The target is a protein-serine/threonine phosphatase from Lophotrochozoa, possibly a single domain of it: MDLNMFSQIAHITEHLFLSSAGAVKSDRIRNLGITNVINCTLEIPNLQLSGVECIQIHVEDAPHARLGIYFDRCADKIHQVSQKGGRTLVHCMAGVSRSASLCIAYMMKYQRLTLKQAYEHVKKRRPVIRPNTGFWRQLIEFERRLFGRTTVKMISSSIGPIPDVYKEETRNMEPPMKSHVCMQEACIIS

The starting design is a 66-residue minibinder: DLESELFEYDMLVLKYNLYLVGYHAFKKAGGPPKDVEEWRRFLEKMAERIRKRRKELVEKVLEEEQ

The predicted pose of the binder on its target:
Amino acid sequence: MDLNMFSQIAHITEHLFLSSAGAVKSDRIRNLGITNVINCTLEIPNLQLSGVECIQIHVEDAPHARLGIYFDRCADKIHQVSQKGGRTLVHCMAGVSRSASLCIAYMMKYQRLTLKQAYEHVKKRRPVIRPNTGFWRQLIEFERRLFGRTTVKMISSSIGPIPDVYKEETRNMEPPMKSHVCMQEACIIS
Amino acid sequence: DLESELFEYDMLVLKYNLYLVGYHAFKKAGGPPKDVEEWRRFLEKMAERIRKRRKELVEKVLEEEQ
């Protein structure tokens, strides 16, 4: 298996795919039997391909962006498409934050995974995913609405609040200022 | 290649977003004004790199669609 080809389009389920914008090419879309595309960018126009429905979600990859208002609609669309025998590709620029978050929301709602399980499932299939911390807060709230409990929490770190699943990978990150005393005080308070 | 450039771009955006959240938390907690301003200037430089790189990569993505 050519890792370069499949690392560009992740197979999340038999009917759900996740990729960068660069992987959204007509021949690949046809070869995978994709009938629907969810485009999570402001910058990339929808693919124009016969037999493929494309919708665009205008959301920035930023902590303040309200991606969560689309979780139900996108998850429902992915499910409806699969029930009709179709397949959905969800993409953003590099397929790591916006589109990954929508895939995670779908996995929670229709595959009945906890947020932690959904993240681990998608992460295993696309190791580069890294939803921003604002999207994590929105996913945590979505989990609470779906299941009445949460499996990921926001914790303090040397660079500010992060989801607990990022603890290991952010262990050595430092704030950009050279300050020493200010950060020690922040860690003590936390 | 384009795919590795897109990955590097999103890693830059990820780092920026982490530092952005940290900046607001640090500022809200009453961080020293000099350090708050240094953090702000760092973010401003990162944002400029991101905007410039995004424009370049959008152009490359559109060219490969041909």
């Amino acid at each position: 298996m050519d890792l370069n080809m499949f690392s560009q389009i992740a197979h999340i389920t038999e009917h759900l795919f996740l990729s960068s914008a660069g992987a959204v090419k007509s021949d690949r879309i046809r070869n995978l039997g994709i009938t629907n595309v969810i485009n999570c960018t402001l910058e990339i126009p929808n693919l124009q391909l016969s037999g493929v429905e494309c919708i665009q979600i205008h959301v920035e990859d930023a902590p303040h962006a309200r991606l969560g208002i689309y979780f139900d609609r996108c998850a429902d669309k992915i499910h409806q498409v699969s029930q009709k025998g179709g397949r959905t590709l969800v993409h953003c620029m590099a397929g790591v934050s916006r589109s990954a978050s929508l895939c995670i929301a779908y996995m929670m709602k229709y595959q009945r995974l906890t947020l932690k399980q959904a993240y681990e499932h998608v992460k295993k299939r696309r190791p580069v995913i890294r939803p921003n911390t604002g999207f994590w807060r929105q996913l945590i709230e979505f989990e609470r609405r779906l299941f009445g409990r949460t499996t990921v929490k926001m914790i303090s770190s040397s660079i500010g609040p992060i989801p607990d699943v990022y603890k290991e990978e952010t262990r050595n990150m430092e704030p950009p200022m050279k300050s020493h005393v200010c950060m020690q005080e922040a860690c003590i308070i936390s | 290649d384009l795919e590795s450039e897109l990955f590097e771009y999103d890693m830059l955006v990820l780092k920026y977003n982490l530092y952005l959240v940290g900046y607001h938390a640090f500022k809200k907690a009453g961080g020293p004004p000099k350090d708050v301003e240094e953090w702000r200037r760092f973010l401003e430089k990162m944002a400029e790199r991101i905007r410039k790189r995004r424009k370049e990569l959008v152009e490359k993505v559109l060219e490969e669609e041909q």

The binder has two helices and meets a site made largely of loops. Helix 1 runs past the target's S20, M93, A94, D61 and P63. Helix 2 reaches the target's P176 and M177 near one end, and its K25, E43, I44 and P45 near the other. All structures and outcomes here are computed predictions, not experimental measurements. Each variant is built on the running best, which at first is the starting design.

In helix 2, the binder's F42 rests against the target's P176. Which is predicted to bind more strongly, F42M or the running best? Neither; they look equivalent, and the starting design stays. Methionine keeps the contact with P176, which suggests that an aromatic ring is not required here.

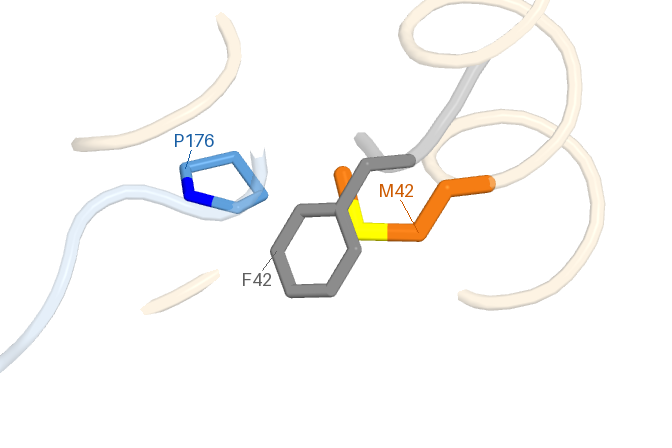
F42M beside the target's P176, with the old side chain in gray, the new one in orange and the target in blue. Throughout, dashed lines are the polar contacts of just the one model drawn; the discussion ignores those that don't recur across predictions.

Farther along helix 2, V58 sits against the target's E43 and I44. Is V58L predicted to be better, worse or the same? Worse, so valine stays. The variant cannot be placed on the target with confidence, leaving no contacts to interpret. Leucine is also hydrophobic but reaches farther, and it may fit poorly where a compact side chain sits comfortably.

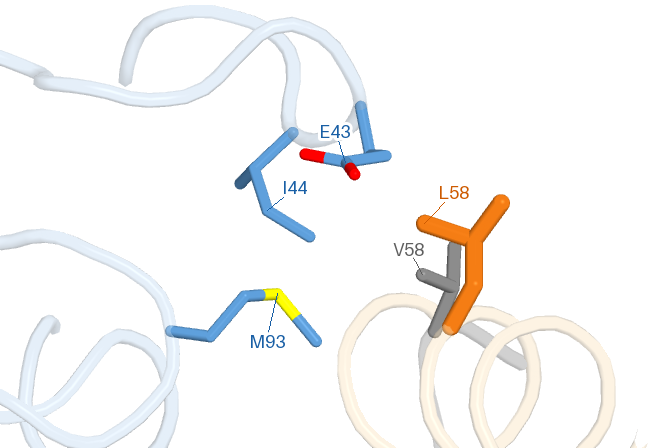
V58L with the target's E43, I44 and M93.

Back at the binder's F42, over the target's P176, is F42I predicted to strengthen or weaken binding? Neither; predicted binding stays about the same, and the mutation is set aside. Isoleucine makes no lasting contact with the target, so the packing at this position seems to contribute little.

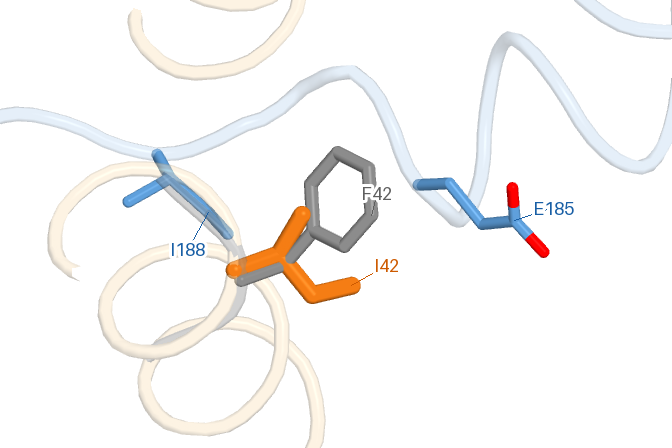
F42I with the target's E185 and I188, the old binder laid onto the new pose.

L20 lies within the binder's helix 1 and has no consistent contact with the target. Does L20P do anything to binding at all? Yes, it is predicted to weaken it greatly, and leucine stays. No reliable bound arrangement emerges. Proline lacks the backbone NH that a helix uses for hydrogen bonding, so it probably distorts the helix that presents much of the interface.

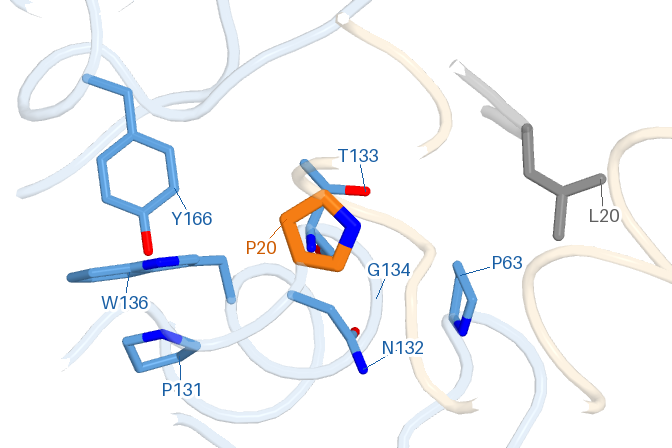
L20P laid onto the earlier design's pose, near target residues including P63, N132, T133 and Y166.

The binder's E38, in helix 2, only grazes the target's M177. Does E38D retain less predicted affinity than the running best? No, it retains about the same and is not adopted. Aspartate brushes the target's H180, and elsewhere the binder's M11 settles against the target's V96. Shortening a peripheral side chain while keeping its charge apparently changes little.

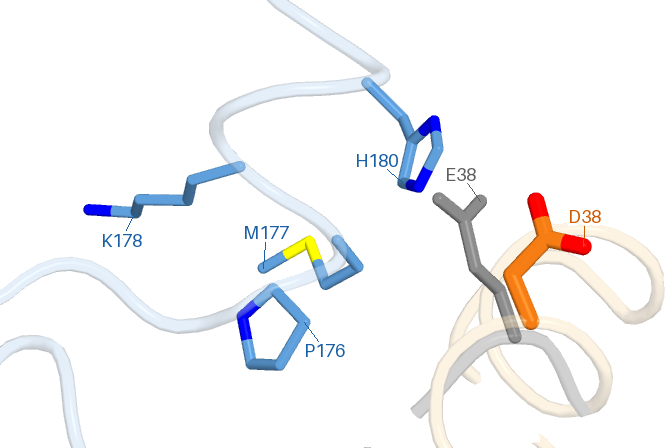
E38D with the target's P176, M177, K178 and H180.

Near the end of helix 2, E65 lightly touches the target's V24, K25 and L47. Imagine a binder that differs only by E65R. How would its affinity compare? Predicted affinity is higher, and this variant becomes the running best.

Arginine hydrogen-bonds to the target's backbone at V24 and P45 and lies against L47. Elsewhere, the binder's L6 gains contact with the target's M93, while its E3 loses contact with the target's G22. The new hydrogen bonds need not be the cause of the gain, which may come from removing a negative charge near the target's backbone carbonyls.

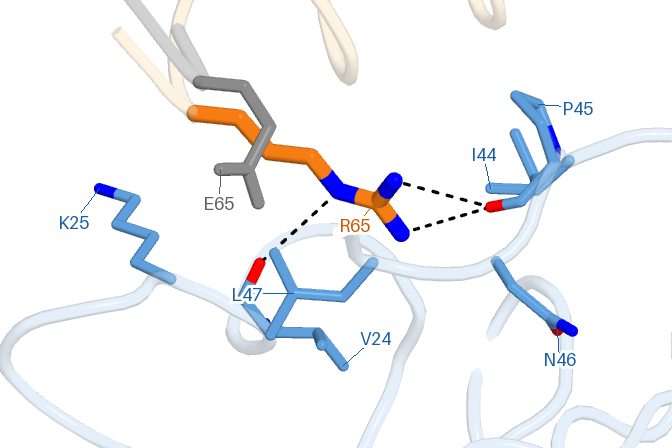
E65R among the target's V24, K25, I44, P45, N46 and L47.

The binder's V58 still leans on the target's E43 and I44. Ranked against the running best, does V58N come out ahead or behind? The running best is predicted to bind more strongly, and it stays. Asparagine keeps I44 but loses E43. The binder's W39 picks up the target's P175, and its L6 leaves the target's M93. With both a larger and a more polar replacement faring worse, this spot seems to prefer a small hydrophobic side chain.

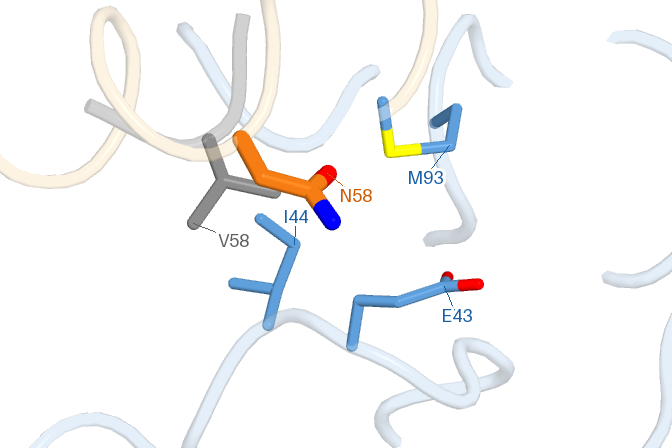
V58N with the target's E43, I44 and M93.

In helix 1, F7 nestles against the target's F6 and V96. Is F7A expected to bind better, worse or the same? The same, so phenylalanine remains. Alanine still touches the target's F6. The target's A94 loses its packing with the binder's L6 and its backbone hydrogen bond with the binder's D10, and the binder's F42 parts from the target's M177. The ring appears dispensable, though the contacts do not explain why these losses cost so little.

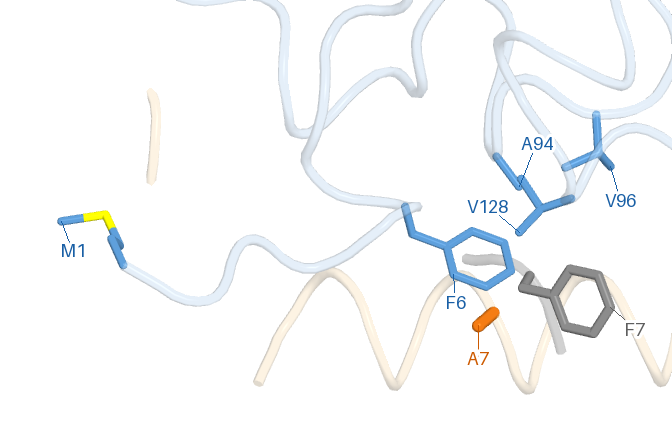
F7A with the target's M1, F6, A94, V96 and V128.

The binder's L14, midway along helix 1, contacts the target's N132 in the running best. Is L14S predicted to strengthen or weaken binding? It is predicted to strengthen it by a large margin, and L14S joins E65R in the running best.

Serine itself only brushes the target's R130. More happens at the binder's Y19, which gains packing against the target's I159 and M173 and a hydrogen bond to the backbone of E174. The binder's F42 loses contact with the target's M177. A small polar residue may suit the neighborhood of R130 better than leucine does, allowing this stretch of helix to seat more favorably.

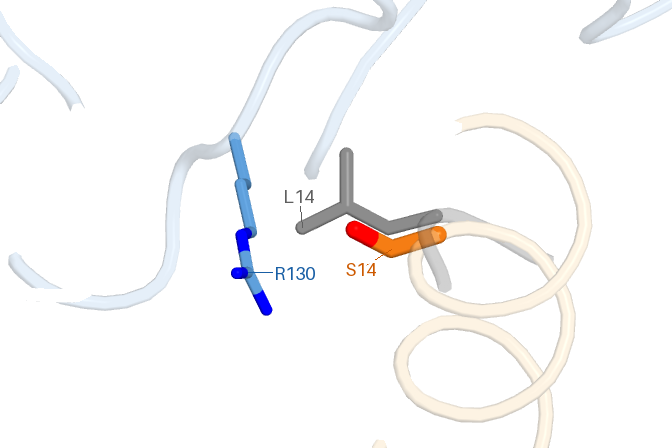
L14S beside the target's R130, the old binder laid onto the new pose.

Next door, the binder's K15 makes glancing contact with the target's M173. Does reversing its charge with K15D do anything to binding? Not really; it is predicted to be neutral, and lysine stays. Aspartate forms a salt bridge with the target's R130. The binder's L18 gains contact with the target's I159, while its Y19 loses packing with the target's E174. The salt bridge may only repay the cost of drawing the charges away from water.

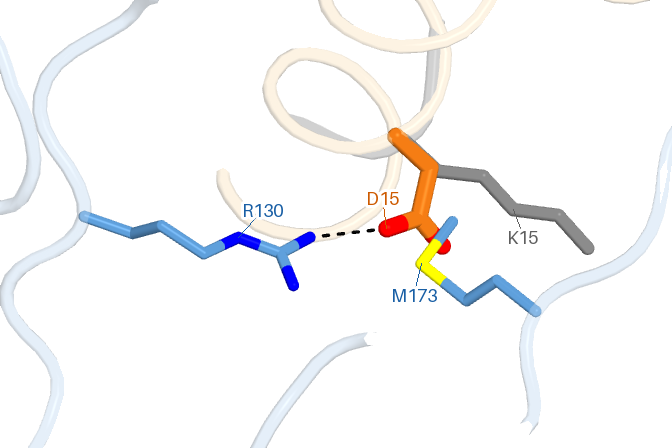
K15D with the target's R130 and M173.

The binder's F7 now lies against the target's F6 and V128. Does F7L retain less affinity than the running best? No, its computed affinity is about the same, and the running best stands. Leucine keeps V128, and the binder's L18 gains contact with the target's I159. As with alanine, a smaller side chain seems sufficient.

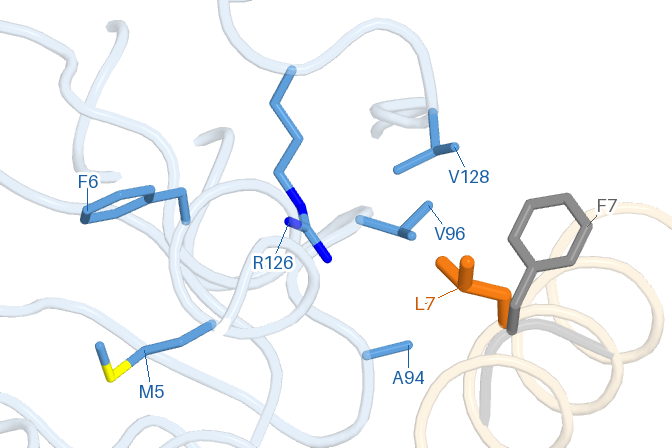
F7L near target residues including F6, V96, R126 and V128.

In helix 1, L6 fits against the target's M93 and A94. Suppose the only change is L6F: how would affinity compare? It is predicted to be lower, so leucine is kept. The ring holds on to M93 but trades A94 for the target's A21 and G22. Meanwhile, the binder's E3 loses its hydrogen bond to the target's S20, and its V61 loses contact with A21. The extra bulk probably crowds a spot where both helices meet the target.

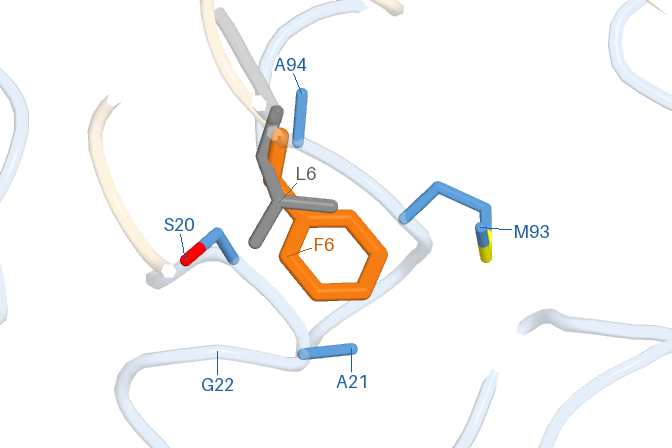
L6F among the target's S20, A21, G22, M93 and A94.

One helical turn along, the binder's D10 touches the target's A94 and V96 and lies near its D61, which is also negative. Which is predicted to bind more strongly, D10G or the running best? The variant appears stronger, and D10G is carried forward with L14S and E65R.

Glycine only skims A94 and V96. The binder's L6 exchanges the target's A94 for S20, its R65 regains a hydrogen bond to the backbone of the target's V24, and its F26 loses the target's V181. Relief of the repulsion with D61 is a likely reason for the gain, and it apparently outweighs glycine's usual cost to helix stability.

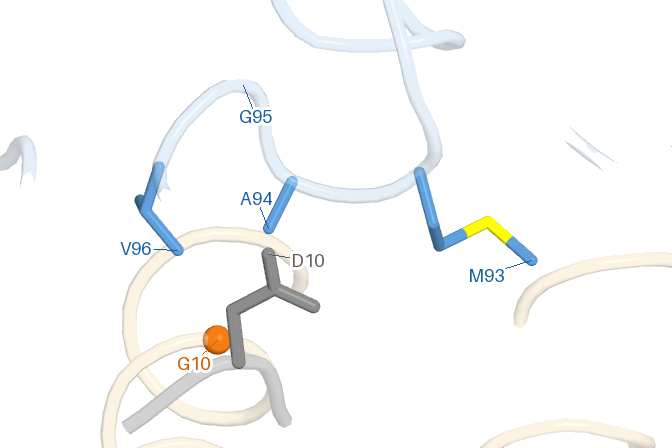
D10G with the target's M93, A94, G95 and V96.

In this new background, the binder's F7 rests on the target's V128. Is F7L now better, worse or the same? Predicted binding is the same, and phenylalanine stays. Leucine also reaches V128, so the two side chains seem interchangeable with either aspartate or glycine at binder position 10.

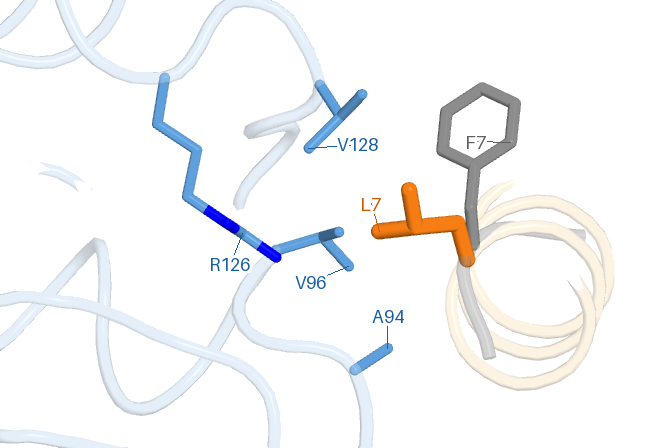
F7L with the target's A94, V96, R126 and V128.

The binder's R65 hydrogen-bonds to the backbone of the target's V24 and P45 and lies along L47. Is R65Q predicted to strengthen or weaken binding? Neither, and arginine remains. Glutamine makes only light contact with the target's A21, V24 and I44. Since the hydrogen bonds can go without a clear penalty, the earlier gain at this position probably owes more to losing glutamate than to adding arginine.

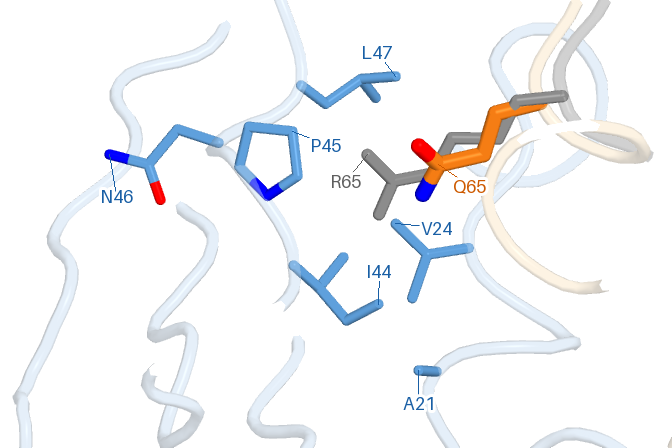
R65Q near target residues including A21, V24, I44, P45 and L47.

Late in helix 1, A25 touches the target's P161. Does A25E make any difference to binding? Not really; the prediction is neutral, and alanine stays. Glutamate keeps the contact with P161, perhaps resting its carbon stem on the proline while its charge remains in water.

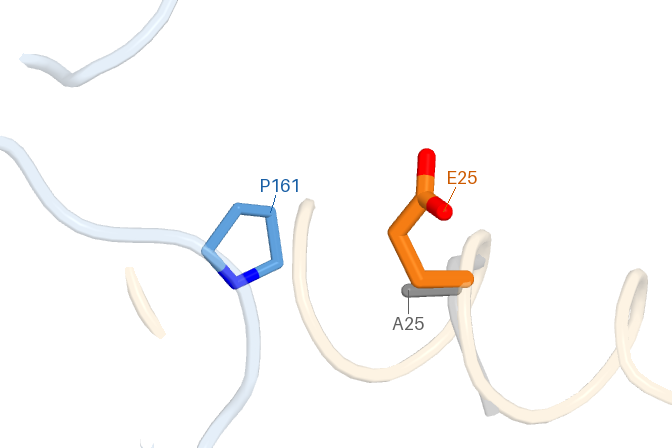
A25E beside the target's P161.

The binder's V13, in helix 1, sits against the target's D61. Does V13K hold less affinity than the running best? No, modelled affinity is about the same, and valine is retained. Lysine also lies against D61 and adds a hydrogen bond to its backbone. However, the binder's A25 leaves the target's P161, and its R54 loses a salt bridge with the target's E43. These gains and losses may cancel.

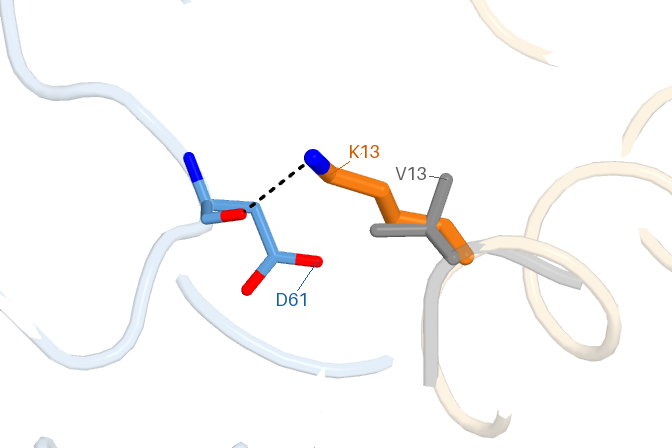
V13K beside the target's D61.

On the same helix, Y9 lies against the target's M93. Picture a version that differs only by Y9S. How would its affinity compare? Predicted affinity is far lower, and tyrosine stays. The variant has no dependable placement on the target, so its contacts cannot be read. Aromatic rings pair well with methionine, and serine is probably too small and polar to replace that packing.

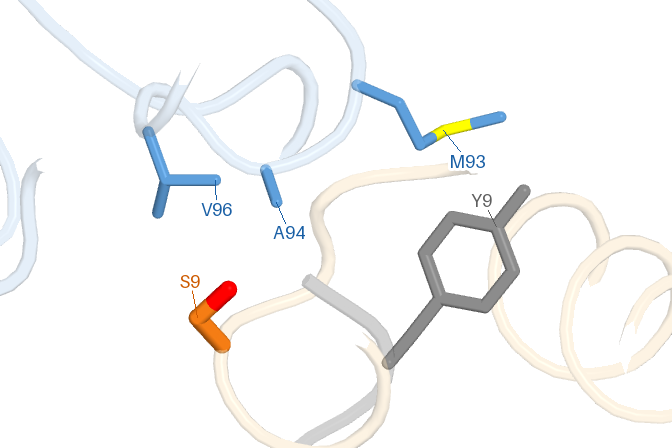
Y9S laid onto the earlier design's pose, with the target's M93, A94 and V96.

The best design overall is D10G+L14S+E65R, which has a confidently modelled interface and is predicted to bind far better than the start. Its sequence is: DLESELFEYGMLVSKYNLYLVGYHAFKKAGGPPKDVEEWRRFLEKMAERIRKRRKELVEKVLEERQ

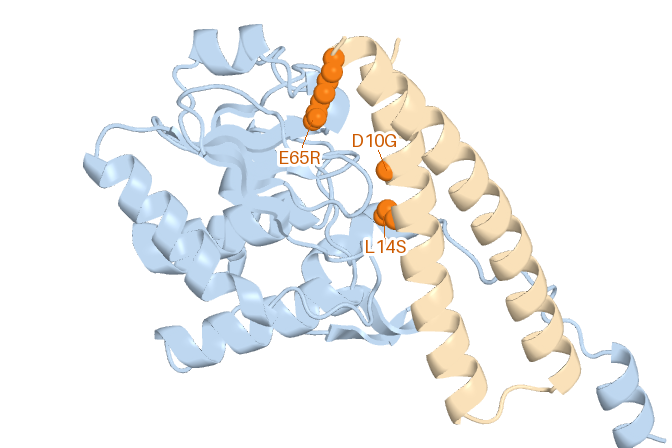
The whole final complex, with the target in pale blue, the binder in pale orange and the changes from the start, D10G+L14S+E65R, as orange spheres.

For this target, the predictions favor an unbroken helix 1 and hydrophobic side chains of well-matched size. The binder's Y9 appears to be an anchor on the target's M93, with L6 beside it preferred over a bulkier ring. On helix 2, the compact V58 suits the target's E43 and I44. The final model also has the binder's N17 bonding to the target's D61 backbone, and its Y19 and W39 gripping the target's loop around P176, though no variant tests those positions.

The predictions also favor a small polar residue at binder position 14, where serine hydrogen-bonds to the target's R130 in the final model. Glycine is preferred to aspartate at position 10, near the target's D61, and either arginine or glutamine serves at position 65. Binder positions 7, 13, 15, 25, 38 and 42 tolerate the mutations tried, and an added salt bridge or hydrogen bond there brings no clear predicted gain. What the predictions disfavor in the binder is proline within helix 1, loss of the ring at 9, extra bulk at 6 or 58, a polar residue at 58, leucine at 14, and negative charge at 10 or 65.